The surface this binder covers on its target, the outer membrane lipoprotein Blc from Acetobacteraceae, is a largely hydrophobic patch of aromatic and aliphatic side chains, interspersed with polar groups.

Target sequence: MKLARRTLLAATPALLAGCTLDTSSYPYKPLQHASVDLGRFMGKWYINGHIPYFAEKNYVGSYAVYTERGDGAIDDQYNAYPKSFDAKLFQFTSIDQVEPGTDNAIWRVTALSGSIGVPYVIMHIEPDYSAFMAGFPNRSLGWIFAREKRMNPAVYQAMLERFYHQGYDARQFRRVAQYPSDIGKPGFETVT

Starting minibinder, 63 residues: MIRRYQIADYTVEWDEDAMILTLTSAEGRVYRVPAEQGEPDTDDEEVRQVNFAAWLQIAADSN

Folding the sequences together gives this model.
Amino acid sequence: MKLARRTLLAATPALLAGCTLDTSSYPYKPLQHASVDLGRFMGKWYINGHIPYFAEKNYVGSYAVYTERGDGAIDDQYNAYPKSFDAKLFQFTSIDQVEPGTDNAIWRVTALSGSIGVPYVIMHIEPDYSAFMAGFPNRSLGWIFAREKRMNPAVYQAMLERFYHQGYDARQFRRVAQYPSDIGKPGFETVT
Amino acid sequence: MIRRYQIADYTVEWDEDAMILTLTSAEGRVYRVPAEQGEPDTDDEEVRQVNFAAWLQIAADSN
């Protein structure tokens, strides 16, 4: 599977540390962001589509569980079955920091006790909190989440159009299998 | 092309042509993580965190 290569461009290793921290020179316009009620936002969200992420390829049944921590940060638990719904559930938890003044819509997804973090933008959420879409400012990654495993196809398509209007290549998105019967269907990520 | 990072006390190498991430601890222990696997074969939480940090850094460097 070769999709992960699309997010990487040649850069000199000698400038890596300086380039990774200077987002002020970022060539893309900021993503539009939603206004989020964090309390309504918490809980389980199934991933219905994403740009295939090189570290999350071949995962099925993927869902996130968000829980407020009491210190203002969010426990962000990723859950997925590698390659098969019969596999052992893979789980990983990161801590996300909500950026002040962003209507709760821009989070810093962190690792190593906050020493490394990247911005995560909640771009749009349905008024009834049934589905939302999120991405990175450089448009390298994006996700479409829903409360239910099966998302209304019209809502899914509208979210792809929103990504397109925000400068994404919407053709990169693939559906994530949420039932074994999804595997192999058109538009779903190939599972190998 | 190989990109190198220092993340905590790990030397991290991303081989874009092979699509393999290599994490090397200060003690010399090596964890080879093909991109399609995504996770090192270990229960060590520090290594899992370094792996996650590496993928975040690589995603942030995509421009």

The binder initially meets this surface mainly through one helix. Every structure and binding effect described here is predicted by computation rather than measured. Each trial makes replacements in the running best, which begins as the starting design.

Problem 1. Explain whether the D9S, T11R, W55F variant gains or loses predicted affinity compared with the starting design.

Solution. It gains predicted affinity and becomes the running best. The pose shifts, and where binder Trp55 lay against target Phe54 and Ala55, the smaller Phe55 meets target Tyr53 and Phe54. Binder positions 9 and 11 make no lasting contact before or after, though the gain cannot be assigned to any one replacement.

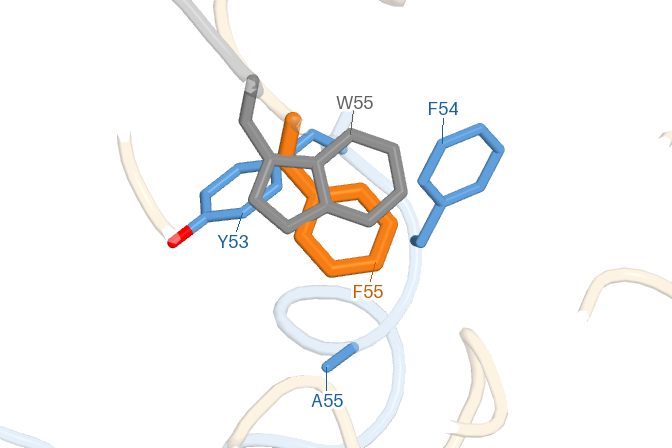
W55F beside target Tyr53, Phe54 and Ala55, with the old side chain gray, the new one orange and target residues blue. In every panel, a dashed line is a polar contact in that particular model; some don't hold up in repeat predictions, and the text doesn't count them.

Problem 2. Describe the change in predicted affinity resulting from R48Y.

Solution. Predicted affinity falls. Binder Arg48 hydrogen-bonds to the backbone of target Gln91 and rests on Phe92, whereas tyrosine, in a shifted pose, only grazes Phe92. A rigid ring probably cannot match the flexible reach of arginine, which stays.

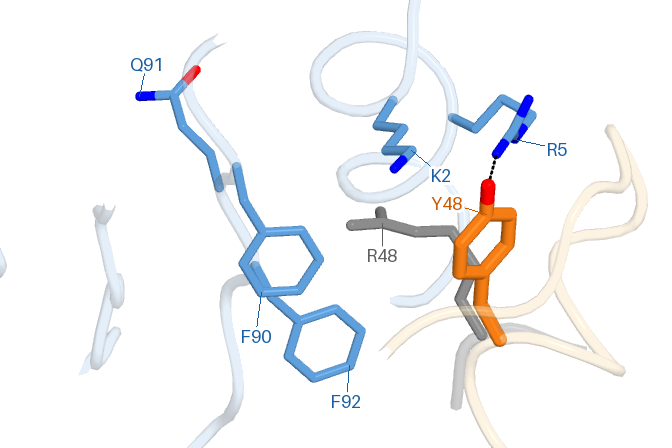
R48Y near target Phe90, Gln91 and Phe92.

Problem 3. Should the Q57V variant be considered a downgrade from the running best?

Solution. No, it is predicted to be a lateral move, and it is not kept. Binder Gln57 has no stable partner here; valine reaches target Ile116 as the pose shifts, without evident net benefit.

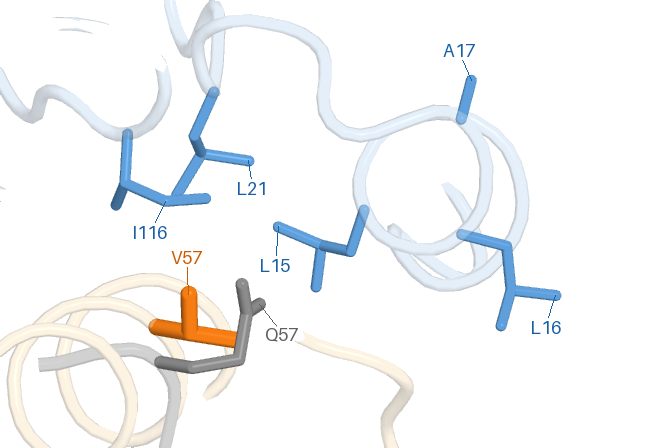
Q57V near target Leu15, Leu16, Leu21 and Ile116.

Problem 4. What is the predicted effect of E36S with Q57Y on binding?

Solution. Negative, so neither is kept. Binder position 36 stays peripheral, while Tyr57 leans on target Ile116 and hydrogen-bonds to the backbone of target Gly18. However, the pose shifts, parting binder Ala53 from target Leu112 and binder Ile58 from target Phe54. These losses may outweigh the new contacts.

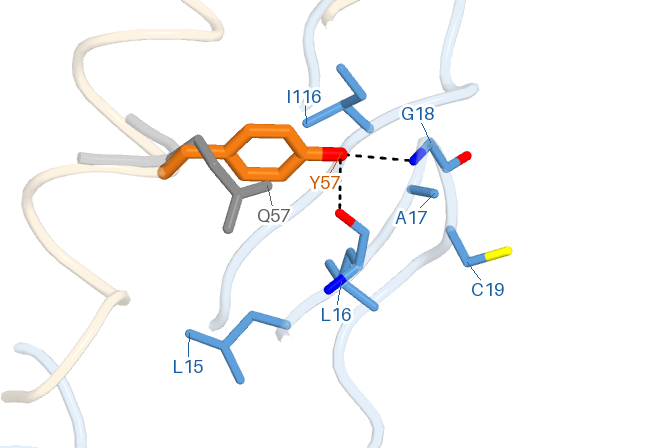
Q57Y near target Gly18 and Ile116.

Problem 5. Do A35R, F52E and L56A together leave binding unchanged?

Solution. No, predicted binding drops sharply, and the variant, which cannot be placed reliably, is discarded. In the running best, binder Ala35 contacts target Phe54, while binder Phe52 and Leu56 cover a patch including target Phe92, Val109 and Val118. Putting charges on such hydrophobic surfaces is a plausible cause, though no replacement is isolated.

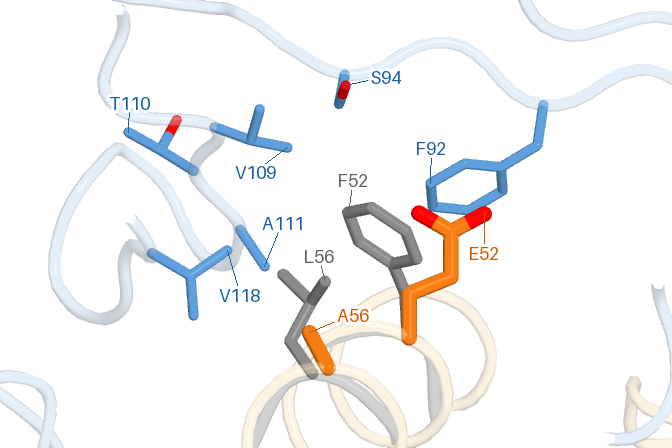
F52E and L56A laid onto the earlier pose, near target Phe92, Val109, Ala111 and Val118.

Problem 6. Explain whether the E39K, L56A variant gains or loses affinity compared with the running best.

Solution. It gains greatly in predicted affinity and becomes the running best. Both positions actually lose contact: binder position 39 leaves target Phe90 and merely brushes Tyr59, and position 56 gives up its packing against target Val109 and Val118. But the binder resettles, bringing its Ile7 onto target Leu112, its Arg48 onto target Phe90 and its Glu36 backbone into a hydrogen bond with target Lys57. Less bulk at position 56 may permit this fit.

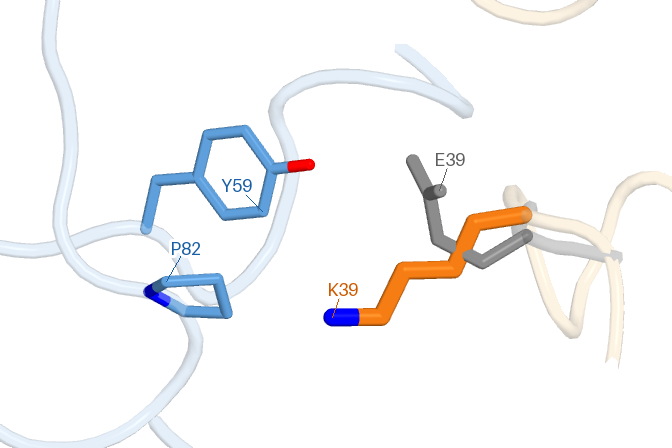
E39K near target Tyr59 and Pro82, with the old binder laid onto the new pose.

Problem 7. Describe the change in predicted affinity resulting from Q49K, F55W and D61E.

Solution. Predicted affinity falls steeply, so none is kept. Binder position 49 loses its hydrogen bond to the backbone of target Gln91, and position 61 remains marginal. Binder Trp55 adds contact with target Tyr53, but binder Ala53 separates from target Phe92 and Ile116. The larger ring may disturb the helix's fit, although the three effects cannot be separated.

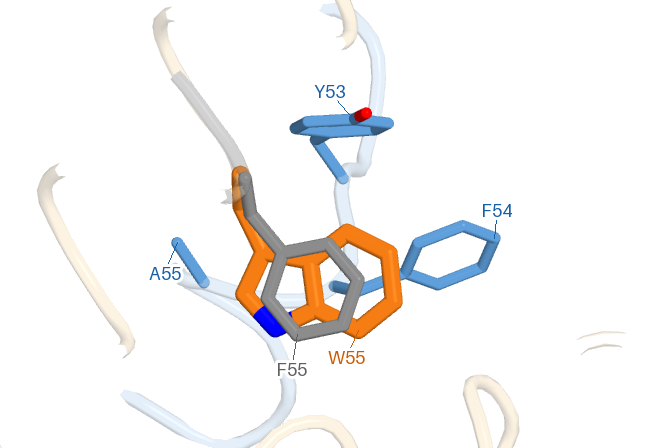
F55W beside target Tyr53, Phe54 and Ala55.

Problem 8. We would like to know whether Q49N is a downgrade from the running best.

Solution. No, the prediction is essentially a lateral move, and binder Gln49 stays. The shorter asparagine still lies against target Phe92 but lacks the hydrogen bond to target Gln91, suggesting that this bond contributes little.

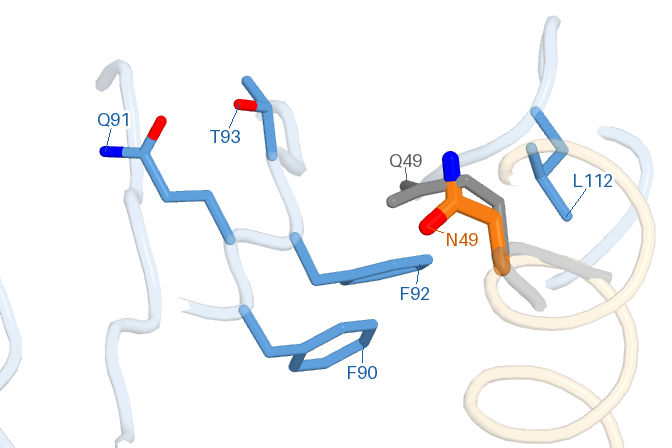
Q49N near target Gln91 and Phe92.

Problem 9. What is the expected effect of A56L on binding?

Solution. Negative, so binder Ala56 stays. Leucine regains target Val109 and Val118, but the pose shifts, and binder Ile7, Met19 and Glu36 lose target Leu112, Phe54 and Lys57, respectively. This isolated reversal supports the idea that a small residue here lets the rest of the binder fit better.

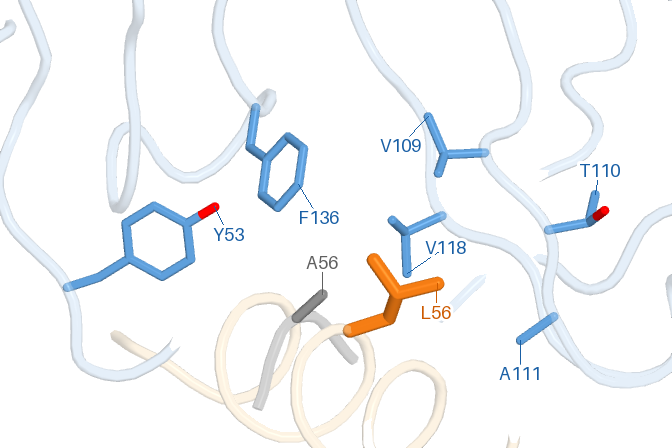
A56L near target Tyr53, Val109, Val118 and Phe136.

Problem 10. Do A53G, F55D and A56L leave binding unchanged?

Solution. No, predicted binding goes far down, with no dependable pose, and the variant is dropped. In the running best, binder Ala53 touches target Phe92 and Ile116, and binder Phe55 touches target Phe54 and Ala55. Glycine may loosen the helix, aspartate trades a packed ring for a charge, and Leu56 is already unfavorable alone; their shares are unknown.

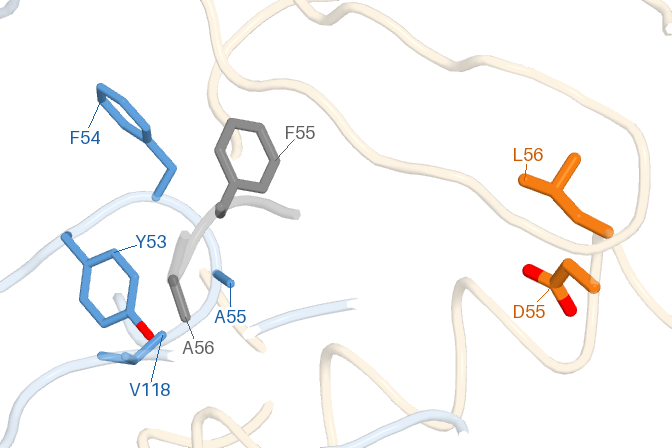
F55D and A56L laid onto the earlier pose, near target Tyr53, Phe54, Ala55 and Val118.

Problem 11. Explain whether R48Y gains or loses affinity when made in the present running best.

Solution. It loses a great deal of predicted affinity and is rejected. Binder Arg48 now lies against target Phe90, whereas tyrosine only skims that ring and target Tyr59. Arginine's long, cationic side chain probably suits this aromatic surface better.

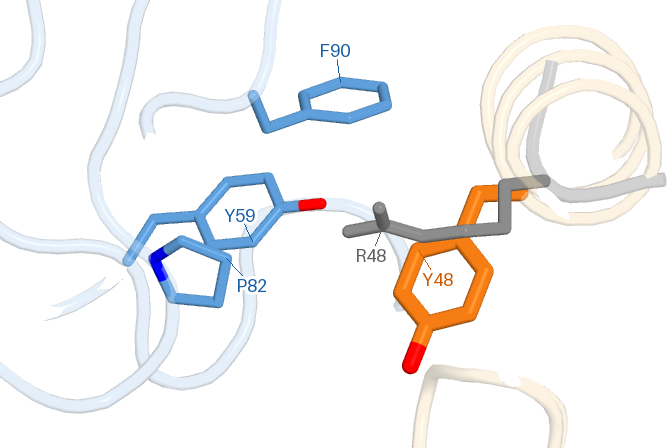
R48Y near target Tyr59, Pro82 and Phe90.

Problem 12. Describe the change in predicted affinity resulting from A60L.

Solution. Predicted affinity falls heavily, and binder Ala60 stays. Leucine preserves alanine's contacts with target Val118, Phe136 and Asn138, and adds Pro119. Yet binder Gln57 loses target Ile116 and Gly117, and binder Ile7 loses target Leu112, suggesting that the extra bulk holds other residues away.

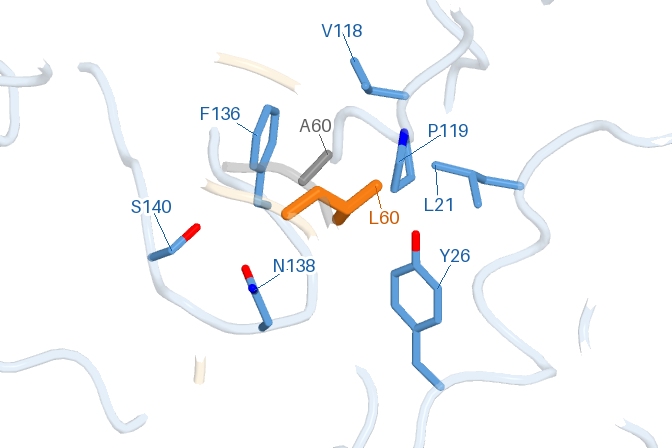
A60L near target Val118, Pro119, Phe136 and Asn138.

Problem 13. Should the E16R variant be considered a downgrade?

Solution. Yes, a large predicted downgrade, so it is not kept. Binder Glu16 only brushes target Arg5; arginine finds no lasting partner, and the binder adopts a different pose. The charge reversal may matter, but the contacts do not explain so large a loss.

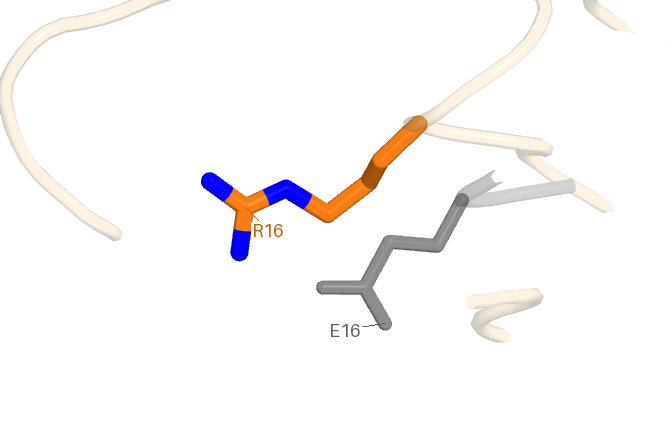
E16R with the old binder laid onto the new pose and no target residue close enough to draw.

Problem 14. How do R3V and A59L together affect predicted binding?

Solution. Negatively, and by a wide margin, so both are dropped. Binder position 3 has no stable contact either way. Binder Leu59 still meets target Leu141, but the pose shifts and alanine's backbone hydrogen bonds to target Asn138 and Ser140 disappear. Leucine may crowd this target loop, though R3V could also contribute.

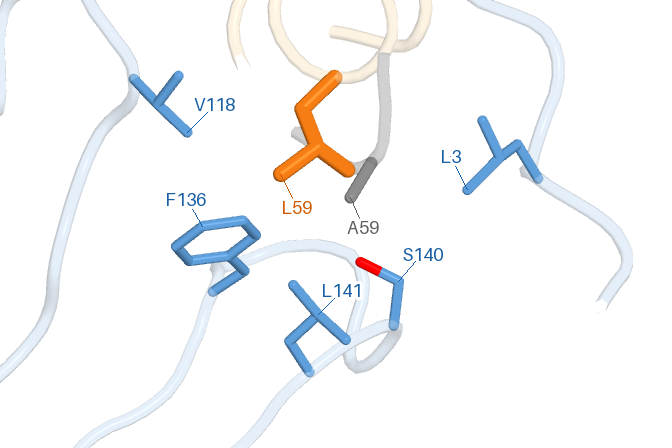
A59L near target Phe136, Ser140 and Leu141.

Problem 15. Does Q49A leave binding unchanged?

Solution. Yes, predicted binding is about the same, and the running best stands. Alanine retains contact with target Phe92 without the hydrogen bond to target Gln91. That bond again appears dispensable, although a new salt bridge between binder Glu45 and target Lys88 may compensate.

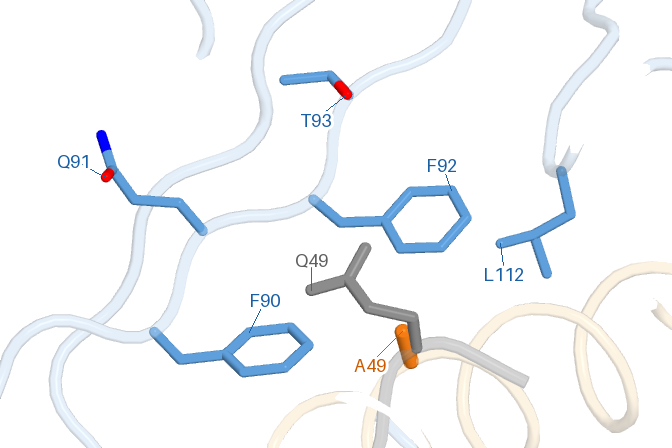
Q49A near target Gln91 and Phe92.

Problem 16. Explain whether the K39E variant gains or loses affinity compared with the running best.

Solution. It gains predicted affinity and is kept. Binder Lys39 hardly reaches target Tyr59, whereas glutamate rests against it and forms a hydrogen bond, for which a carboxylate is a good acceptor. Together with trial 9, this points to L56A as the source of the gain in trial 6.

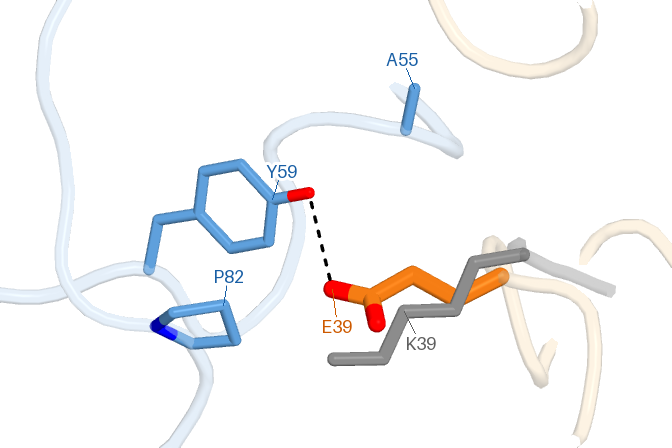
K39E near target Ala55, Tyr59 and Pro82.

The overall best design comes from trial 16. It carries D9S, T11R, W55F and L56A, and is predicted to bind far better than the start, with a confidently modelled interface.

Final sequence: MIRRYQIASYRVEWDEDAMILTLTSAEGRVYRVPAEQGEPDTDDEEVRQVNFAAFAQIAADSN

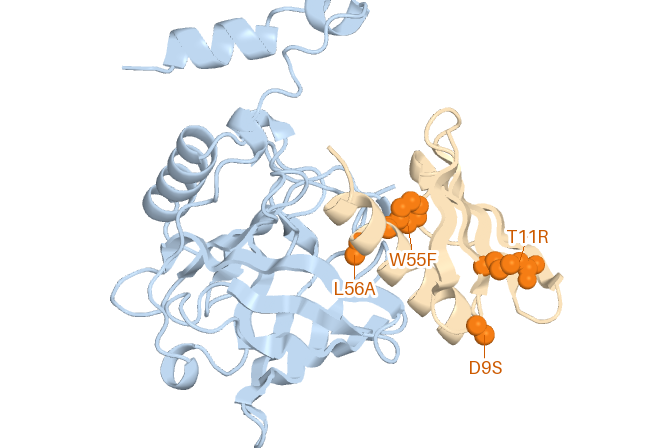
The final complex, with the target pale blue, the binder pale orange and side chains that differ from the start as orange spheres.

For this target, the predictions favor a binder helix that combines aromatic rings with small side chains. Binder Phe52 lies among target Tyr78, Phe90 and Phe92, and binder Phe55 against target Tyr53 and Phe54, although neither position is tested alone. Alanine is preferred to leucine at binder positions 56 and 60, and probably suits 53 and 59, apparently letting the helix approach closely and hydrogen-bond through its backbone to target Asn138 and Ser140.

Around this core, the predictions favor binder Arg48 against target Phe90, binder Glu39 against target Tyr59 and, for unclear reasons, glutamate over arginine at position 16. Binder position 49 tolerates asparagine or alanine, and position 57 tolerates valine in an earlier pose. They argue against tyrosine at 48, probably against charges at 52 and 55, and against bulk at 56, 59 or 60, which can cost hydrogen bonds and packing elsewhere.